Engineer: An arginine on one of the target's helices meets a glutamate, a leucine and a phenylalanine of our 63-residue minibinder. The target is a ParB/Sulfiredoxin domain-containing protein from Methylobacteriaceae.

Its sequence is: MNADEIRLMSPLDLRPTEQIIPGRVRDVIAMIVTRQAWTQPICLERTTFAILDGHHRHAAAIQLGLGRVPVRILAYDDVALTSWRAEIRPTREDVLRRARAGELYPPKTTRHFFEAKASETFCLQALLW

The binder starts as: NLIRFLLAMTPEQVDSFFAFLERHGGDDDLEAKVRAYARENGLARLTRYFDPDFFERLRRLFQ

Backbone model:
Amino acid sequence: MNADEIRLMSPLDLRPTEQIIPGRVRDVIAMIVTRQAWTQPICLERTTFAILDGHHRHAAAIQLGLGRVPVRILAYDDVALTSWRAEIRPTREDVLRRARAGELYPPKTTRHFFEAKASETFCLQALLW
Amino acid sequence: NLIRFLLAMTPEQVDSFFAFLERHGGDDDLEAKVRAYARENGLARLTRYFDPDFFERLRRLFQ
Repeated sequence: MNADEIRLMSPLDLRPTEQIIPGRVRDVIAMIVTRQAWTQPICLERTTFAILDGHHRHAAAIQLGLGRVPVRILAYDDVALTSWRAEIRPTREDVLRRARAGELYPPKTTRHFFEAKASETFCLQALLW
Repeated sequence: NLIRFLLAMTPEQVDSFFAFLERHGGDDDLEAKVRAYARENGLARLTRYFDPDFFERLRRLFQ
């Protein structure tokens, strides 16, 4: 079995690649707080910690001041990349370059597909530090 | 302190508070309105969380 395990990381160590939509961040915050649980890990590329999925969950964690978030670290070779936008054709190289440089795509640009894994639910109280 | 305030509420209270924020989140007098909201909605004991960081984070949600 591949040890693609869920880890806890500071949200400050993650590198976004897309802009966020503020209203959606508020919706995510309300959902997380109401459930008092985090269920879907933020998916990261292993060499840069670029966010492949979970930009709004990441922004929510920052806004809430959480000390840690669940992450799933993936090799980009195991991830399919397409686009939500007809006018933008992202490449893995450009995604990683943007993560390093802090040059964000418009919201909802990259679309990543990877194998689903069983997720673990984290009590939000455990993520405060 | 924002997260601690939010976690101390019931799901119904959270929903009501976010509905209030959608109506008032961009207002210049947001802090005064949040304090009044807490008094009027049975959340007075939770105002202990209302420090400057709390209101800074709250304002950022609507920028």

Analyst: All structures and binding effects here are computed, not measured. Each step makes substitutions in the running best binder and is compared with it.

Engineer: Binder Leu6 rests against target Val33. Is Leu6Tyr a gain, a loss or neutral for binding?

Analyst: A large predicted loss. No reliable pose emerges, perhaps because tyrosine is too bulky and polar for this hydrophobic spot.

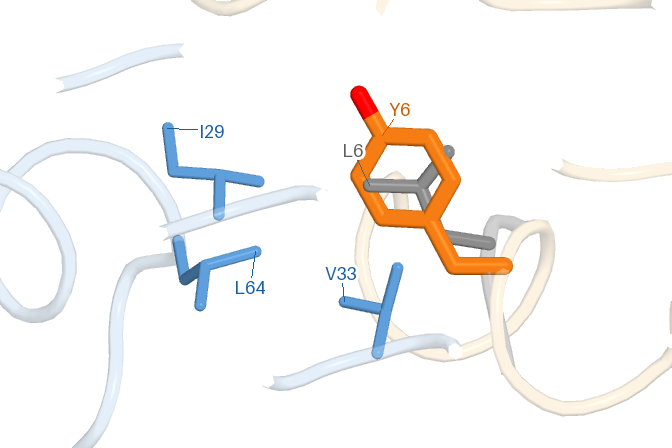
Leu6Tyr near target Ile29, Val33 and Leu64, with the old side chain gray, the new one orange and target residues blue. Each close-up shows one of several predicted models, with close polar atoms joined by dashes; the text goes by what most predictions agree on, which may be fewer bonds.

Engineer: Binder Phe62 lies against that arginine, target Arg26. Weaker or stronger with Phe62Val?

Analyst: Predicted to be much weaker, with no dependable pose. Valine probably cannot cover the arginine as a flat ring does.

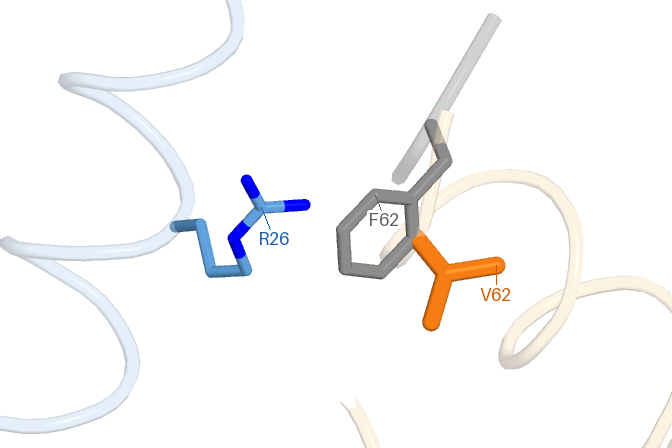
Phe62Val beside target Arg26.

Engineer: Binder Pro11 touches target Thr34. Does Pro11Thr reduce affinity?

Analyst: Yes, modelled affinity decreases. Threonine keeps that contact and binder Ile3 adds target Leu124, so the contacts don't explain the loss.

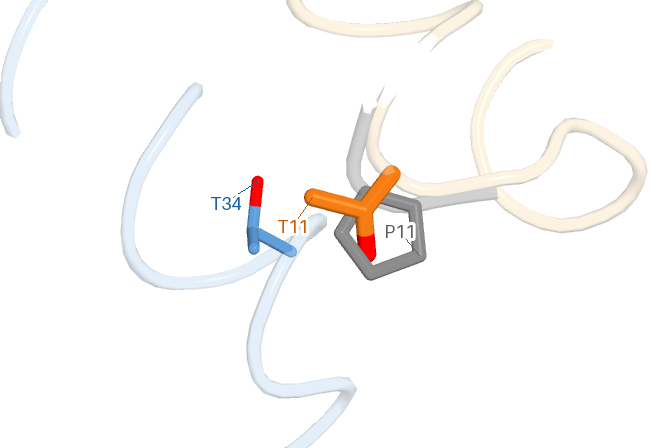
Pro11Thr beside target Thr34.

Engineer: Binder Phe18 covers target Ile29 and Ala30, while binder Arg23 has no lasting contact. Binder Leu61 touches target Arg26 and Gln63, with a backbone hydrogen bond to the arginine. Is Phe18Leu + Arg23Ser + Leu61Phe worse than the running best?

Analyst: Yes, predicted binding is far worse, and the pose is uncertain. Reshaping two interface side chains may spoil the fit, but no single substitution can be blamed.

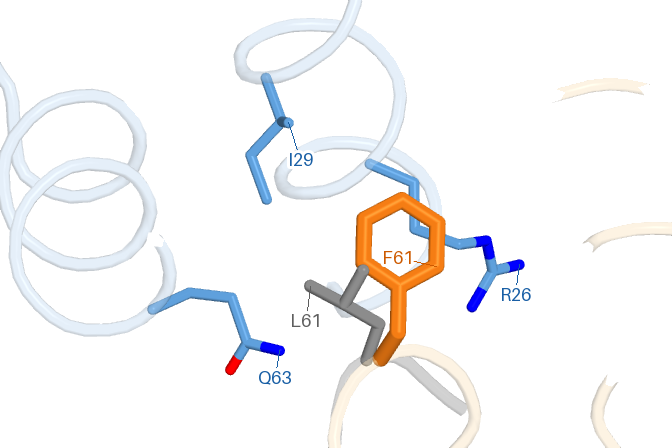
Leu61Phe near target Arg26, Ile29 and Gln63.

Engineer: Judge Phe62Leu, which again replaces the ring against target Arg26: does binding drop?

Analyst: Yes, computed binding drops sharply, without a trustworthy pose. Leucine and valine both fall short, suggesting that hydrophobicity alone cannot replace an aromatic face.

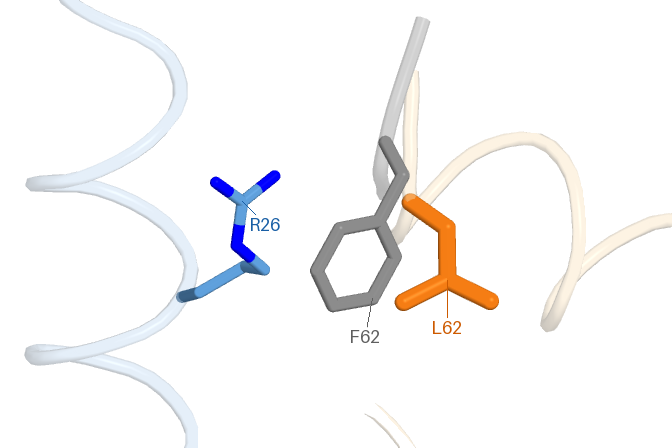
Phe62Leu beside target Arg26.

Engineer: Binder Val14 meets target Val33, binder Arg60 grazes target Gln63, and binder Leu61 contacts target Arg26 and Gln63. Is Val14Leu + Arg60Glu + Leu61Phe a gain, a loss or neutral?

Analyst: A large predicted loss, with no settled pose. Both triple variants share Leu61Phe, so crowding there is plausible, though neither isolates it.

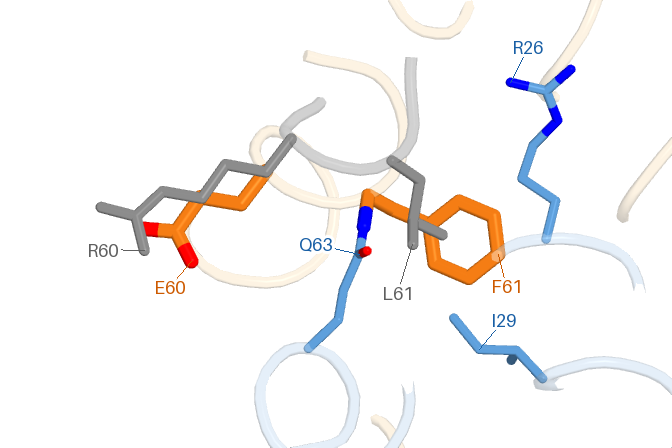
Leu61Phe and Arg60Glu near target Arg26, Ile29 and Gln63.

Engineer: Leu61Ile changes only that leucine against target Arg26 and Gln63. Weaker or stronger?

Analyst: Stronger in the prediction, and it becomes the running best. Isoleucine keeps both contacts and the backbone hydrogen bond and adds target Ile29, while binder Val14 gains target Thr34. Branching nearer the backbone probably fills this space better.

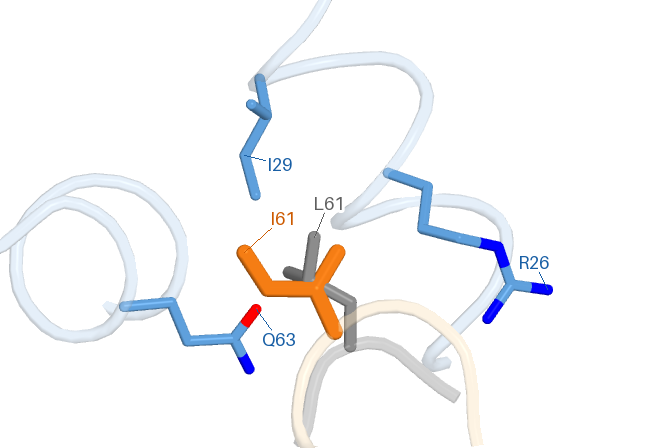
Leu61Ile among target Arg26, Ile29 and Gln63.

Engineer: Back to binder Leu6, on target Val33. Does Leu6Val reduce affinity?

Analyst: Yes, expected affinity falls steeply. Valine still touches target Val33, and binder Val6 and Met9 form backbone hydrogen bonds to target Gln36, but binder Leu7 loses its own. Binder Ile3 trades target Leu64 for Leu66, and binder Pro11 leaves target Thr34. The shorter side chain may make the helix settle differently.

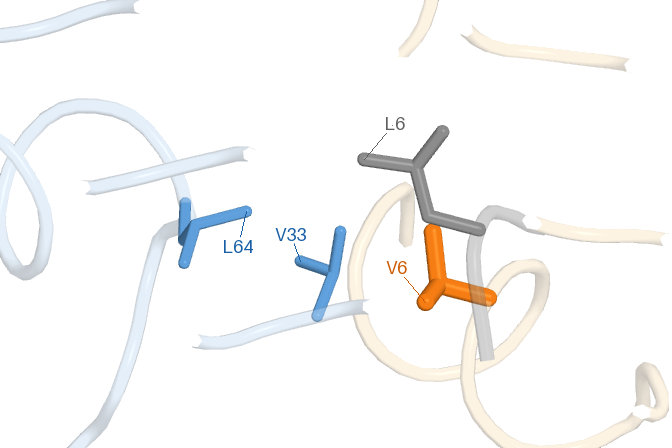
Leu6Val near target Val33 and Leu64.

Engineer: Binder Leu7 nestles against target Gln36, Leu124 and Gln125, with that backbone bond to Gln36. Is Leu7Asn worse than the running best?

Analyst: Yes, far worse by prediction, and no convincing pose appears. A short polar amide probably suits this partly hydrophobic surface poorly.

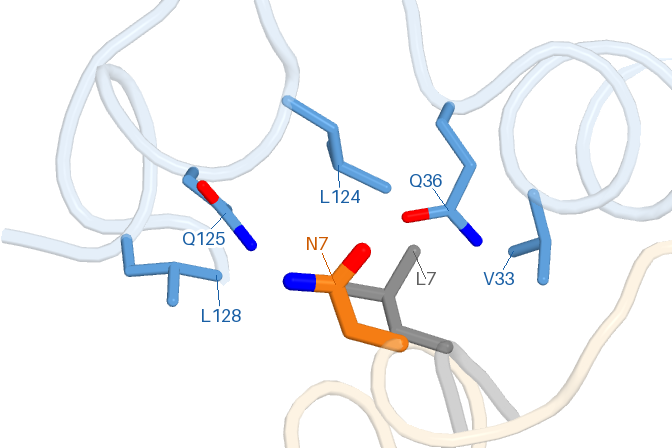
Leu7Asn near target Val33, Gln36, Leu124, Gln125 and Leu128.

Engineer: Binder Arg57 hydrogen-bonds to the backbone of target Ile62 and Gln63. Binder Pro11 touches target Thr34, and binder Ile61 meets target Arg26, Ile29 and Gln63. Judge Pro11Thr + Arg57Ser + Ile61Tyr: does binding drop?

Analyst: Yes, modelled binding plunges, leaving the pose unresolved. Pro11Thr is unfavorable alone, and serine's short reach and tyrosine's bulk may add to the damage.

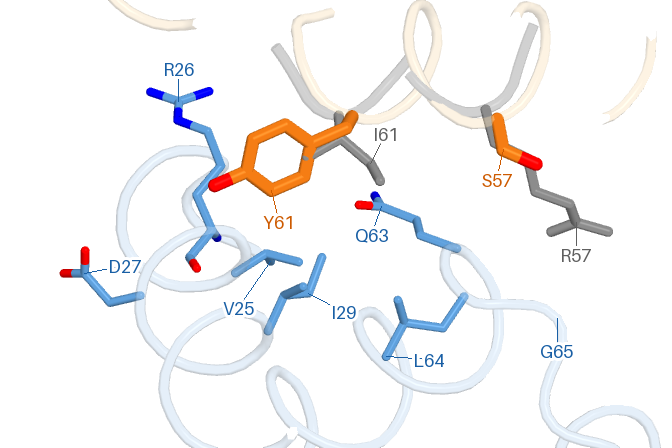
Ile61Tyr and Arg57Ser, overlaid on the earlier design's pose, near target Arg26, Ile29 and Gln63.

Engineer: Arg57Thr replaces only the arginine bonded to the backbone of target Ile62 and Gln63. Gain, loss or neutral?

Analyst: A predicted loss. Threonine merely brushes target Gln63, probably too short to reach the backbone. Binder Arg60 gains a hydrogen bond to that glutamine, apparently without making up the difference.

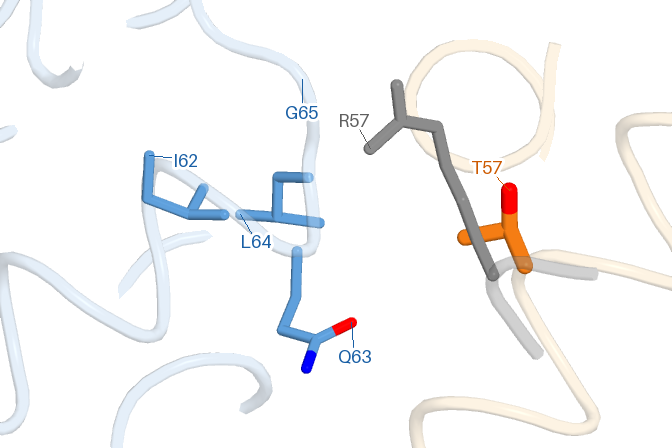
Arg57Thr near target Ile62, Gln63, Leu64 and Gly65.

Engineer: Weaker or stronger with Leu7Phe, replacing the leucine against target Gln36, Leu124 and Gln125?

Analyst: Weaker, as computed. Those contacts and the backbone bond persist, and binder Ile3 adds target Leu66, so the contacts offer no explanation. The rigid ring may fit awkwardly.

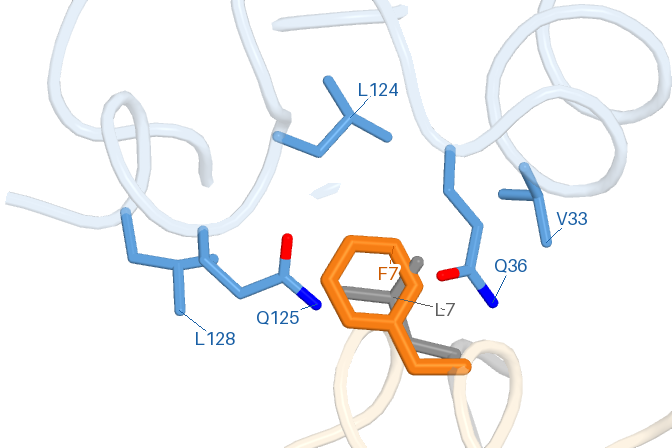
Leu7Phe near target Gln36, Leu124 and Gln125.

Engineer: Binder Ile61 sits against target Arg26, Ile29 and Gln63. Does Ile61Thr reduce affinity?

Analyst: Yes, predicted affinity decreases greatly. Threonine retains target Arg26 and hydrogen-bonds to target Gln63, but loses target Ile29. Hydrophobic packing seems worth more here than an added polar bond.

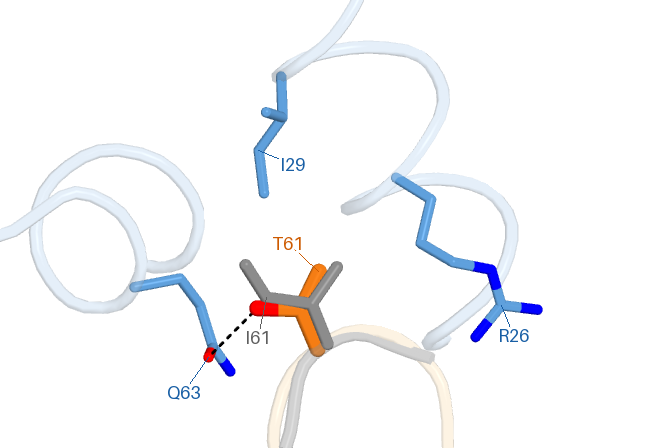
Ile61Thr near target Arg26, Ile29 and Gln63.

Engineer: Leu7Met also replaces the leucine on target Gln36, Leu124 and Gln125. Is it worse than the running best?

Analyst: No, it is predicted to bind better, and it is carried forward. Methionine preserves those contacts and the backbone bond, while binder Ile3 gains target Leu66 and Leu124. A flexible hydrophobic chain may adapt where phenylalanine is too rigid and asparagine too polar.

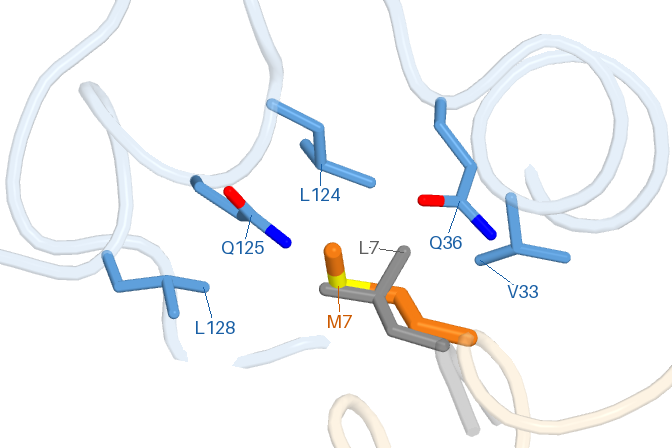
Leu7Met near target Gln36, Leu124 and Gln125.

Engineer: Judge Ile61Leu, restoring leucine where isoleucine meets target Arg26, Ile29 and Gln63: does binding drop?

Analyst: Yes, it drops in the model. The contact with target Ile29 disappears, binder Val14 leaves target Thr34, and binder Glu22 loses its packing against target Arg26. This supports the idea that isoleucine's shape matters.

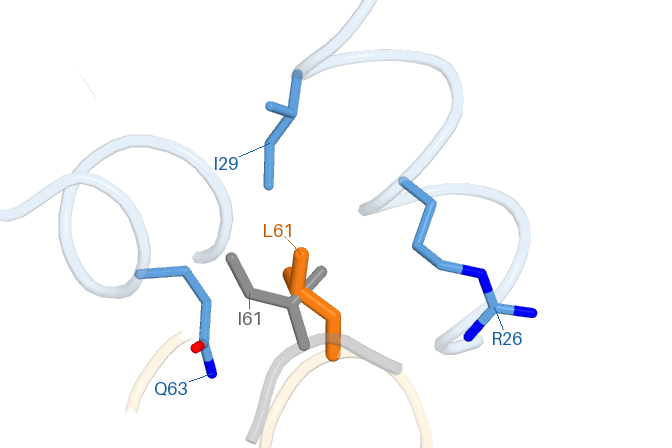
Ile61Leu near target Arg26, Ile29 and Gln63.

Engineer: Binder Arg4 only skims target Leu128 and Trp129. Is Arg4Lys a gain, a loss or neutral?

Analyst: About neutral for predicted binding, so arginine stays. Lysine makes no persistent contact, suggesting that this marginal interaction contributes little.

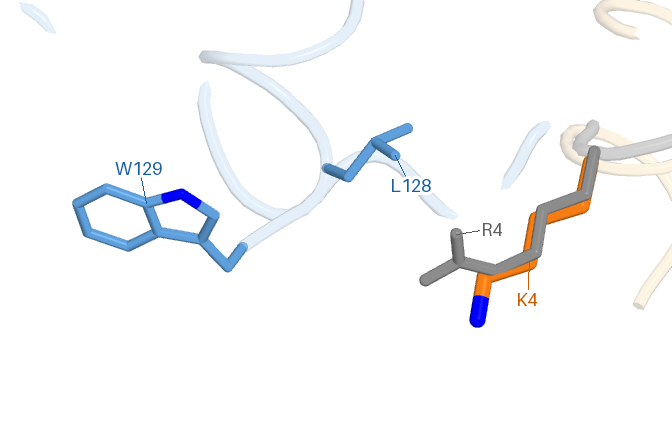
Arg4Lys near target Leu128 and Trp129.

Engineer: Binder Val14 now touches target Ala30, Val33 and Thr34, while binder Leu21 and Ala38 have no regular target partner. Weaker or stronger with Val14Phe + Leu21Ala + Ala38Leu?

Analyst: Predicted stronger, and all three enter the running best. Binder Phe14 covers target Ala30 and Val33, and binder Phe18 shifts from target Ile29 to Arg26. Binder positions 11 and 14 lose target Thr34, and binder Ile3 loses target Leu124. The ring may cover the helix better, or the other substitutions may adjust the binder's own packing; their effects cannot be separated.

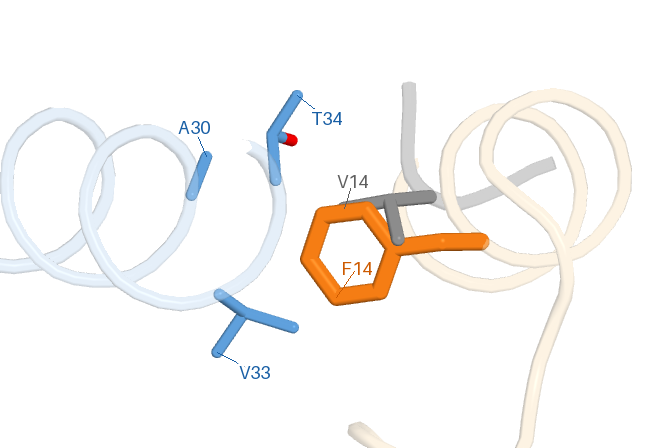
Val14Phe near target Ala30, Val33 and Thr34.

Engineer: Does Phe14Pro, replacing that ring on target Ala30 and Val33, reduce affinity?

Analyst: Yes, computed affinity falls a long way, with no credible pose. Proline removes the broad side chain and probably disrupts the binder's second helix.

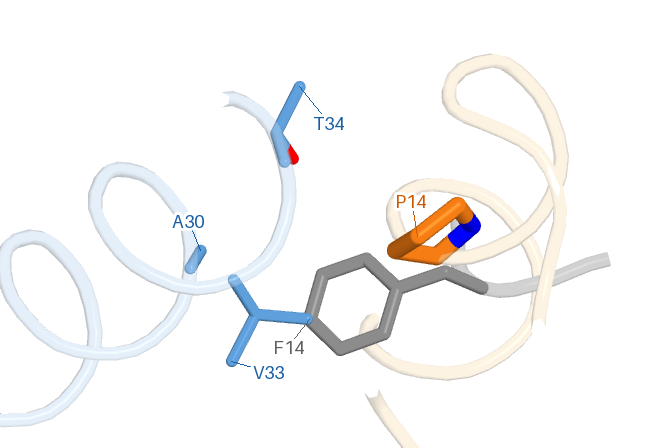
Phe14Pro near target Ala30, Val33 and Thr34.

Engineer: Binder Arg60 scarcely reaches target Gln63. Is Arg60His worse than the running best?

Analyst: No, predicted binding is comparable, and arginine stays. Histidine does rest against that glutamine, but the contact seems to add little.

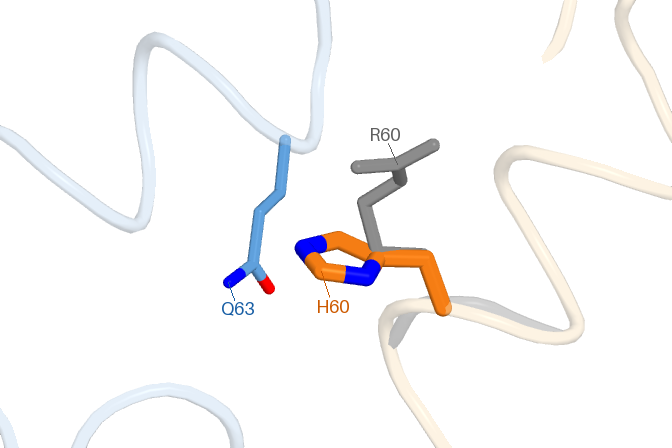
Arg60His beside target Gln63.

Engineer: Which design is best overall?

Analyst: The one carrying Leu7Met + Val14Phe + Leu21Ala + Ala38Leu + Leu61Ile. It is predicted to bind far better than the start, with a confidently modelled interface.

Its sequence is: NLIRFLMAMTPEQFDSFFAFAERHGGDDDLEAKVRAYLRENGLARLTRYFDPDFFERLRRIFQ

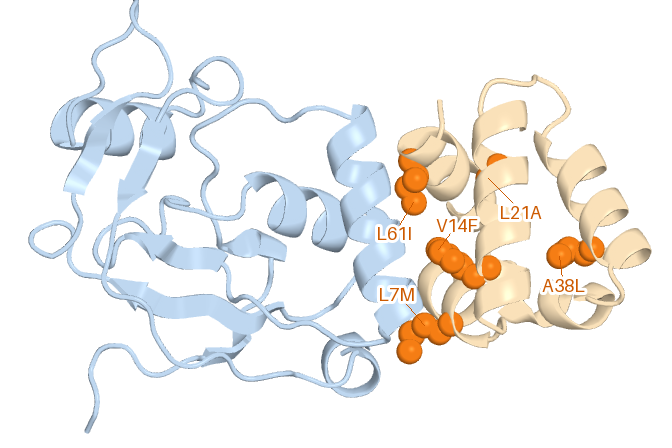
The final complex, with the target pale blue, the binder pale orange and side chains that differ from the start as orange spheres.

Engineer: What does this target want from a binder?

Analyst: The predictions favor surrounding target Arg26 with the binder's aromatic Phe62 and Phe18, a salt bridge from its Glu22, and its Ile61, which also reaches target Ile29. Nearby, they favor the long reach of binder Arg57 to the target backbone.

Along target Ala30 and Val33, they favor binder Leu6 and Phe14, the latter supported only alongside binder Ala21 and Leu38. Flexible binder Met7 suits target Leu124, Gln125 and Leu128 while its backbone bonds to target Gln36, and binder Ile3 covers neighboring target leucines.

In the binder, positions 4 and 60 tolerate the substitutions tried. The predictions argue against polar replacements at 7 or 61, rings at 6 or 7, shorter side chains at 6, 57 or 62, threonine at 11 and proline at 14. Rings at 61 are also suspect, though they appear only in combination.